Sequence variants of a nanobody against S-adenosylmethionine decarboxylase proenzyme

The target is S-adenosylmethionine decarboxylase proenzyme: MRTEGKHVIMDISGCNLDLLNNLTFLKKLLVEAAERANATVLNVAFHHFTPQGVSGVAVISESHLSIHTWPEYGYAALDFYTCGDIDPKAACKFVADSLEASHIQTTVVSRGEKIKGKYLHRVESTSSERNGKELSLLP

The starting nanobody, numbered sequentially rather than by an antibody scheme, is: QLQLVESGGGLVQAGGSLRLSCTASGSTLSMGWFRQGPGKEREFVAYIILKTGSIYYADSVKGRFTISRDNAKNTLYLQMNSLKSEDTAVYYCAAYSRKYNGGTVWGKGTRVTVSS

Folding the sequences together gives this model.
């Protein structure tokens, strides 16, 4: 069994406020994102907070996909961890586009690499875009 | 500013059909239908995301309702088939545009009553 995987962290803003607060829609969205990525969804857990906001996770055969939303700010935090032959960045982008985010920041992390008996991670990239156009990030 | 004009509600027997319409006065990023039954909170029914082309339905209406859009008329439709008494509600058209009130613009609603 291989321990190597990719973990995408994505922060999205300028989103549709009402969809960010809709548990039923967000559950369907995360399941669709996983299925479009050829992941098998095993289980889901979603919670709607008072007065607003949703936290949810889809457990997939190859790990997980999660979201937490702040509808009051039009903001959501996404993460997609997978050890399978899946493109987690594209799946997170699909979620961001479906929530109509105007700004997206993405970090890609390689995880579970065994080097000299230790399990390590490395940041591969960080990128941003606004309205579909890639922004230059300063180091 | 953005205005939504709804039509097509009415009284219908269980098992029957209705078609709701919603015309938007300007461009939108997404549109959909929500409904509110007596004493209940407003709930998601169907939604279309224009950027992705994805369509979503609530489980209670999937297979019976169809959402569609006529771009030339700037009109959203909800075809409701095999109606049940639990579909009785005020149906609201919703449209999202970043320009208006930070989010969603709502229609005034159209009443659908399903009699047994």
């Amino acid at each position: 069994m291989r321990t190597e995987g990719k973990h995408v962290i994505m922060d999205i803003s300028g989103c549709n406020l009402d969809l960010l607060n809709n548990l039923t829609f967000l559950k369907k969205l995360l399941v669709e994102a996983a299925e479009r990525a050829n992941a098998t969804v095993l289980n889901v857990a979603f919670h709607h907070f008072t007065p607003q906001g949703v936290s949810g996770v889809a457990v997939i055969s190859e790990s997980h996909l999660s979201i937490h939303t702040w509808p009051e700010y039009g903001y959501a935090a996404l993460d997609f961890y997978t050890c399978g032959d899946i493109d987690p960045k594209a799946a997170c982008k699909f979620v961001a586009d479906s929530l109509e985010a105007s700004h997206i920041q993405t970090t890609v992390v390689s995880r579970g690499e065994k080097i000299k008996g230790k399990y390590l991670h490395r940041v591969e990239s960080t990128s941003s875009e606004r309205n579909g156009k890639e922004l230059s990030l300063l180091p | 500013q953005l205005q939504l004009v709804e039509s097509g509600g009415g009284l219908v027997q269980a098992g029957g059909s209705l078609r709701l319409s919603c015309t938007a006065s300007g461009s939108t990023l997404s549109m959909g239908w929500f409904r509110q039954g007596p004493g209940k909170e407003r709930e998601f029914v169907a939604y279309i995301i224009l950027k992705t082309g994805s369509i979503y339905y609530a489980d209670s209406v999937k297979g019976r309702f169809t959402i569609s859009r006529d771009n030339a008329k700037n009109t959203l439709y909800l075809q409701m088939n095999s109606l049940k008494s639990e579909d009785t509600a005020v149906y609201y058209c919703a449209a999202y545009s970043r320009k208006y009130n930070g989010g969603t613009v709502w229609g005034k609603g159209t009443r659908v009553t399903v009699s047994s």

Every structure and binding outcome here is a computed prediction, not a measurement.

1. What is the expected effect of S30R+T104I on binding? It is expected to diminish binding greatly. In the starting binder, S30 hydrogen-bonds to target E100, and T104 to target D18. Isoleucine lacks threonine's hydroxyl and arginine may be too bulky, but the variant cannot be placed reliably on the target, so both explanations are tentative.

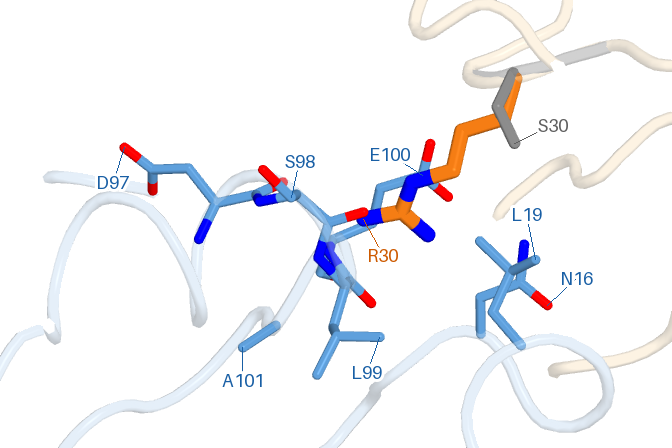
S30R is overlaid on the parent's pose, with the old side chain gray, the new one orange and target residues, including N16 and E100, blue. Dashes in these pictures mark polar contacts in a single prediction; the text follows the consensus of the predictions, so the two can differ.

2. Is predicted binding stronger or weaker with Y96F+G103R? Much stronger, and this variant becomes the parent sequence, the base for further mutations. Without the hydroxyl, the ring at 96 still lies against target N16 and E100 and adds C15. Binder R103 grazes target L17 and D18, where glycine makes no steady contact. Its charge may suit the acidic D18, but neither mutation can be credited alone.

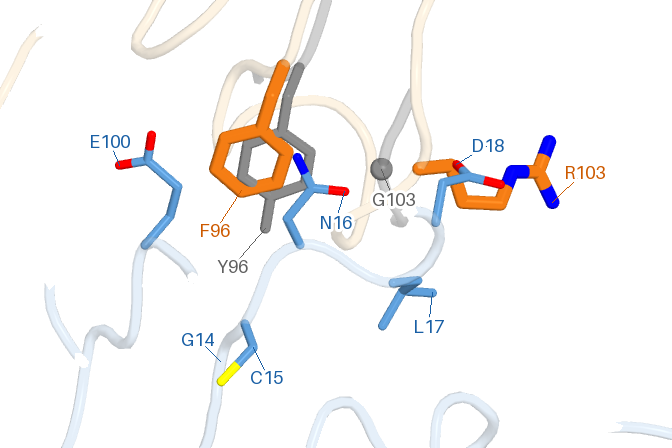
Y96F+G103R is shown with target C15, N16, L17, D18 and E100.

3. What would you expect I49S+F96Y to do to binding? Probably weaken it sharply, the prediction says. Binder I49 rests on target S98, which the smaller serine only brushes. Y96 gains a hydrogen bond to the backbone of target G14, but binder K51 loses its salt bridge to target D97. The losses appear to outweigh the new bonding.

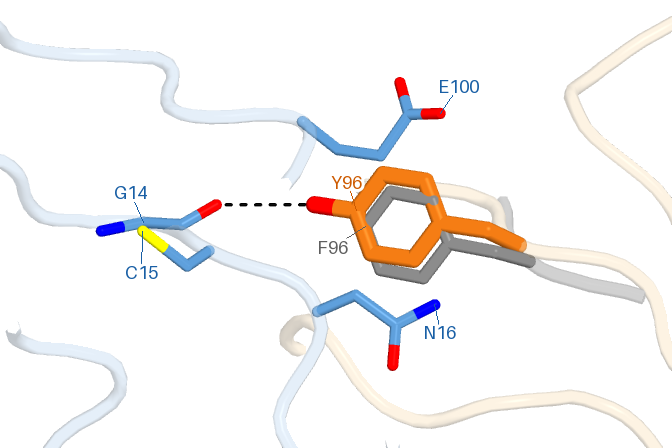
F96Y is shown with target G14, C15, N16 and E100.

4. Would I49N+N101P be predicted to mature affinity? No, it erodes predicted affinity severely, and no dependable pose emerges. In the parent sequence, I49 contacts target S98 and N101 skims target L17. Losing a nonpolar side chain could be responsible, as could proline's constraint on the loop.

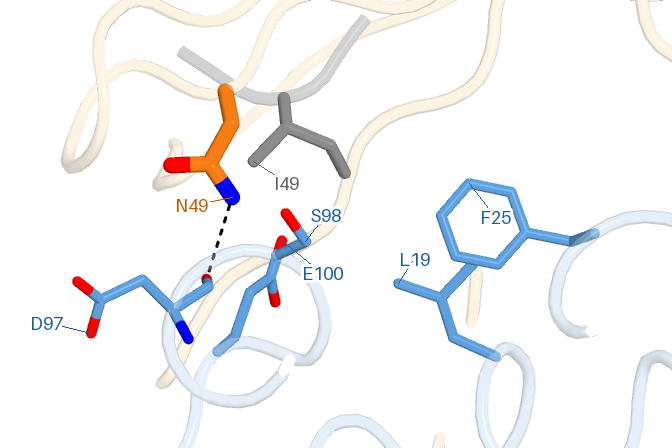
I49N is shown with target F25, D97, S98 and E100.

5. How is S54L+R103Y expected to affect binding? It is expected to diminish it greatly. Leucine at 54 reaches target F25 but cannot keep serine's hydrogen bonds to target E32 and R36. Binder Y56 also loses its bond to E32, and Y103 gives up arginine's light touch on target L17 and D18. Lost polar contacts are a plausible cause.

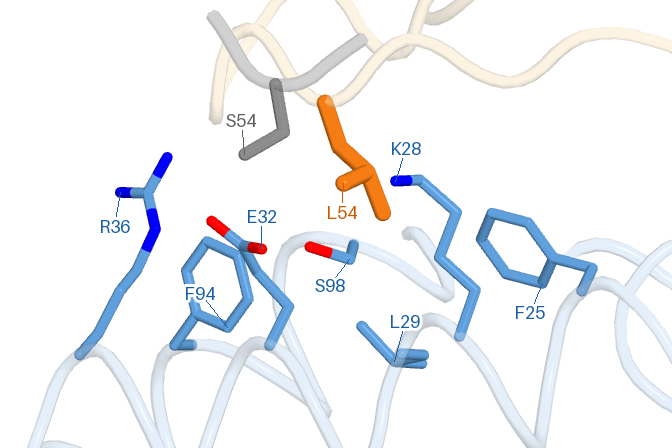
S54L is shown with target F25, E32 and R36.

6. Does S54T+F96Y give stronger or weaker modeled binding? Weaker. Binder T54 keeps the hydrogen bond to target R36 and presses against E32 and F94, but neither it nor binder Y56 now bonds to E32. Y96 drops the contact with target C15. A new salt bridge from binder R103 to target D18 apparently does not compensate.

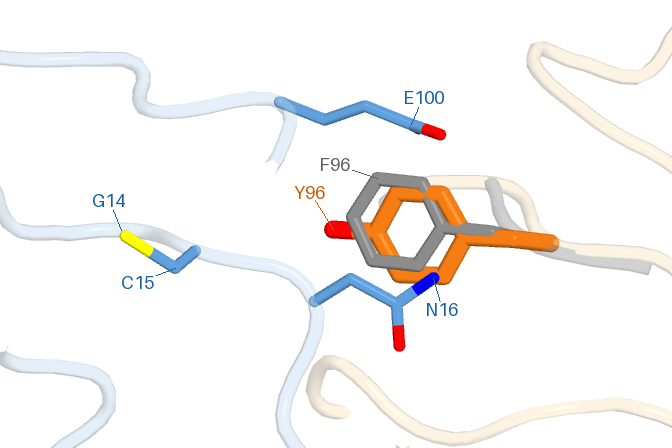
F96Y is shown beside target G14, C15, N16 and E100.

7. What, if anything, should S30K+T52N do to binding? The prediction is a large weakening. In the parent sequence, S30 bonds to target E100, and T52 sits against target F94 and D97. Lysine might seem a natural partner for glutamate, but the variant has no trustworthy pose, leaving the cause unresolved.

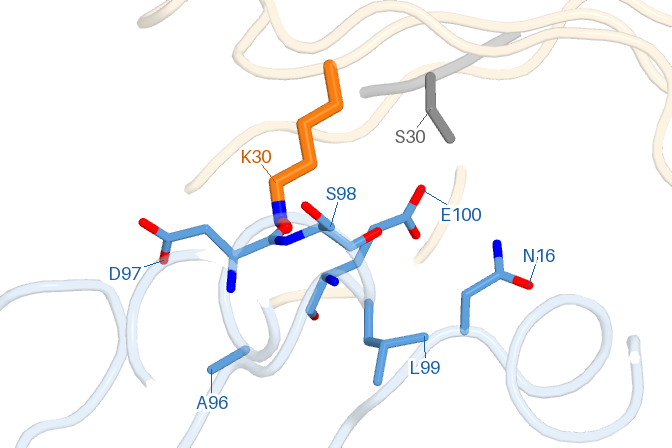
S30K is shown with target N16, D97, S98 and E100.

8. Would Y47N+R98G count as affinity-maturing in the model? No, predicted affinity falls steeply. The parent's Y47 bonds to target N16 and leans on L19, while its R98 bonds to the backbone of target G14 and E100. The variant's placement is uncertain, but replacing two large side chains with small ones likely strips away much of that grip.

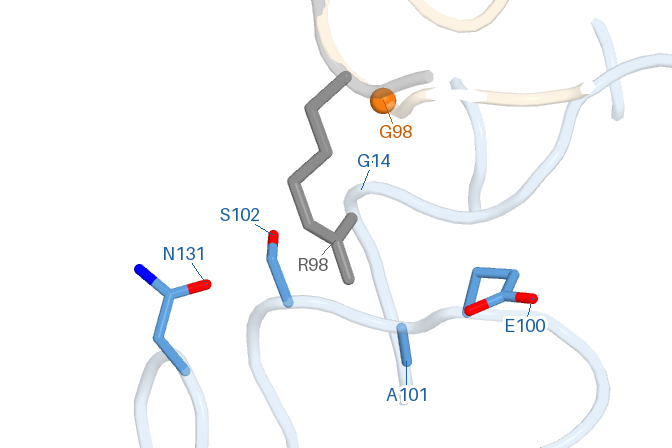
R98G is overlaid on the parent's pose, with target G14, E100, A101 and S102.

9. What effect on binding is expected from G53R+Y56W? It is expected to enhance binding, and both mutations join the parent sequence. Tryptophan keeps tyrosine's contacts with target F25, K28, L29 and E32 and extends to F94, although binder positions 54 and 56 both lose hydrogen bonds to E32. Position 53 has no steady contact before or after. Broader packing is the likelier explanation, though Y56W is not tested alone.

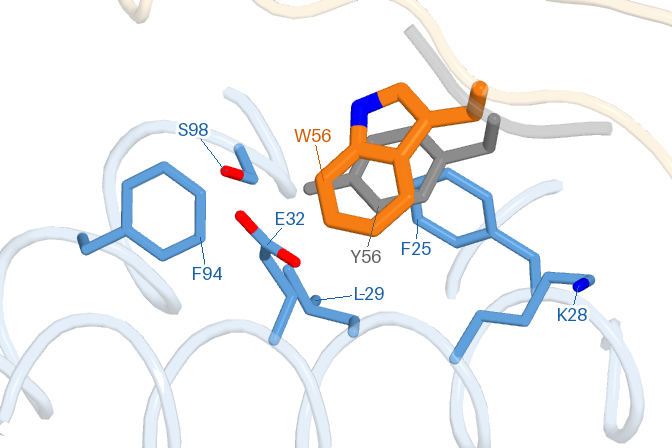
Y56W is shown with target F25, K28, L29, E32 and F94.

10. Stronger or weaker: how is W56L+M104's threonine-to-methionine partner, together W56L+T104M, predicted to bind? Stronger, and this becomes the parent sequence. Leucine retains target F25, L29 and E32 while releasing K28 and F94. Methionine loses threonine's side-chain hydrogen bond to target D18, keeps the backbone one and adds packing against target N16. An aromatic ring at 56 thus seems dispensable, at least alongside M104.

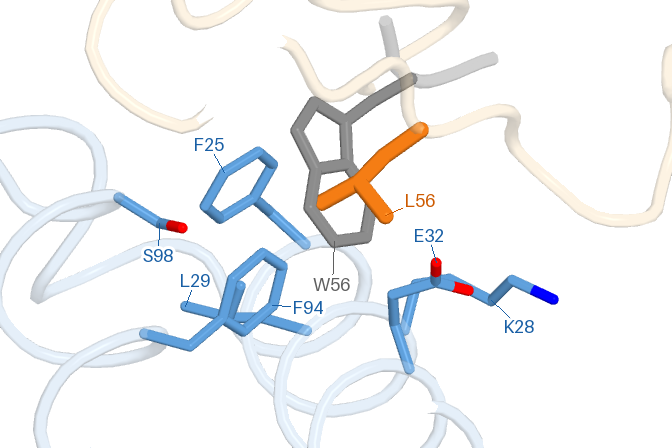
W56L is shown with target F25, K28, L29, E32 and F94.

11. What would you expect from R103F+M104Y? Probably far weaker binding, according to the model. Phenylalanine still meets target L17 but cannot form arginine's salt bridge to D18. Tyrosine at 104 holds target D18 and trades N16 for L19. Binder R98 also loses its salt bridge to target E100, so reduced charge pairing may explain the drop.

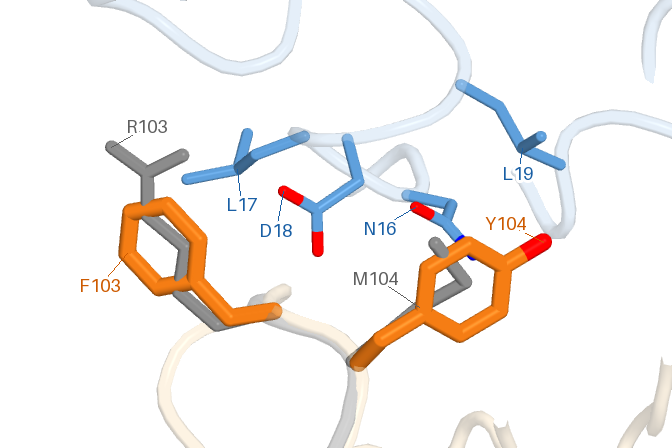
R103F+M104Y is shown with target N16, L17, D18 and L19.

12. Is Y47K+R98K predicted to mature affinity? No, computed affinity erodes heavily. Binder K47 preserves the packing on target L19 and F25 and gains a salt bridge to E100. K98 keeps the hydrogen bonds to the target backbone but loses arginine's salt bridge to E100 and its packing on E100 and S102. Binder K51 also lets go of target D97. Positive charge alone appears insufficient.

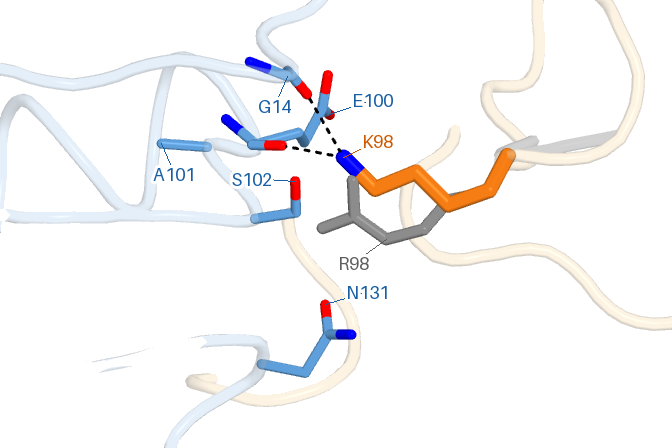
R98K is shown with target G14, E100, A101 and S102.

13. What is the expected effect of L29I+I49L? It is expected to diminish binding. Binder L29 rests against target E100, which isoleucine scarcely reaches. Leucine at 49 keeps target S98 and adds F25, while binder R98 loses its salt bridge to target E100. Both swaps preserve size, suggesting that branching matters at one or both positions.

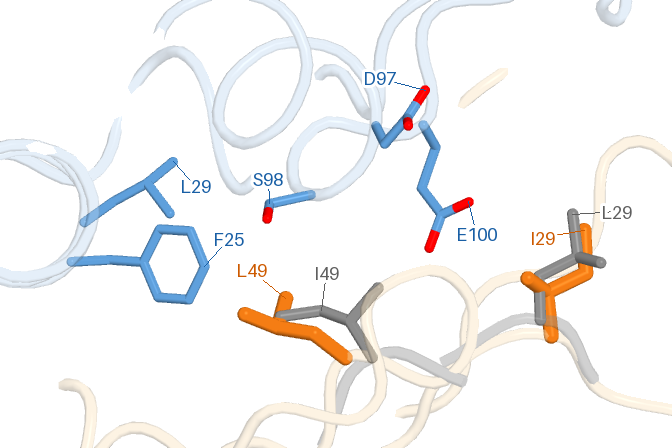
L29I+I49L is shown with target F25, S98 and E100.

14. Is computed binding stronger or weaker for S30R+F96N? Much weaker. Binder R30 makes fuller contact with target E100 than serine does, and N96 replaces the ring's packing on target N16 and E100 with a hydrogen bond to E100. Meanwhile, binder R98 loses its bonds to the backbone of target G14 and E100. The new contacts seem a poor exchange.

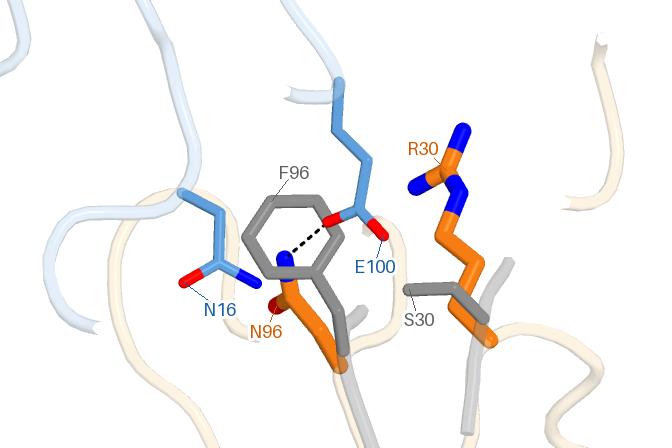
S30R+F96N is shown with target N16 and E100.

15. What is K51N+G102I likely to do to binding? It is predicted to weaken it greatly. The shorter, neutral N51 hardly reaches target D97 and forfeits lysine's salt bridge. Binder I102 keeps glycine's backbone hydrogen bond with target L17 and adds packing there, but binder R98 loses its bond to target G14 and its salt bridge to E100. These polar losses probably dominate.

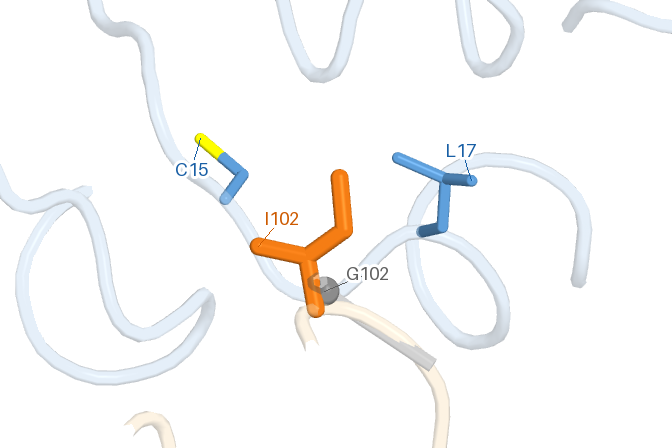
G102I is shown with target C15 and L17.

16. Would F96Y+R103L be expected to mature affinity? No, predicted affinity stays about flat, and the parent sequence is kept. Either ring at 96 lies against target N16 and E100. Leucine at 103 holds target L17 without the salt bridge to D18, suggesting that neither this bridge nor the choice of ring at 96 is decisive here.

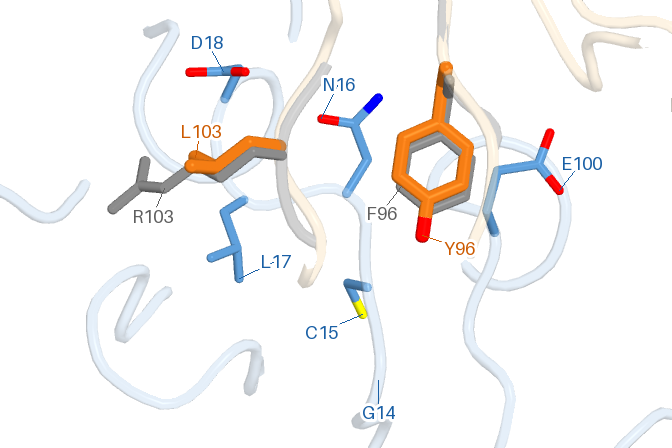
F96Y+R103L is shown with target N16, L17, D18 and E100.

The best design overall is variant 10, which carries G53R+Y56L+Y96F+G103R+T104M and has a confidently modeled interface. It is predicted to bind far better than the start: QLQLVESGGGLVQAGGSLRLSCTASGSTLSMGWFRQGPGKEREFVAYIILKTRSILYADSVKGRFTISRDNAKNTLYLQMNSLKSEDTAVYYCAAFSRKYNGRMVWGKGTRVTVSS

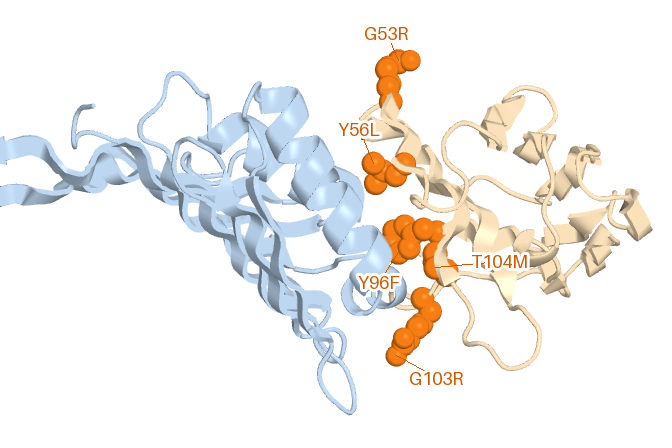
The final complex shows the target in pale blue and the binder in pale orange, with side chains that differ from the start as orange spheres.

What does this target want from a binder? The predictions favor nonpolar packing bordered by charge pairs. Binder F44, Y47 and L56 cover the helical patch around target F25, with leucine sufficient at 56. Binder I49, T52 and a small S54 fit the helix bearing target F94 and S98. Binder K51 pairs with target D97, and binder D59 with target K28.

Around target E100, the predictions favor binder L29, an aromatic ring at 96 and an arginine at 98 that also reaches the target backbone. Along target N16 to D18, they favor backbone hydrogen bonds from binder G102 and M104, with arginine or possibly leucine at 103.

Because the mutations come in pairs, the cautions are provisional. The predictions disfavor long basic side chains at binder position 30, small polar ones at 49 or 96, aromatic rings at 103, and replacing Y47, K51, S54 or R98.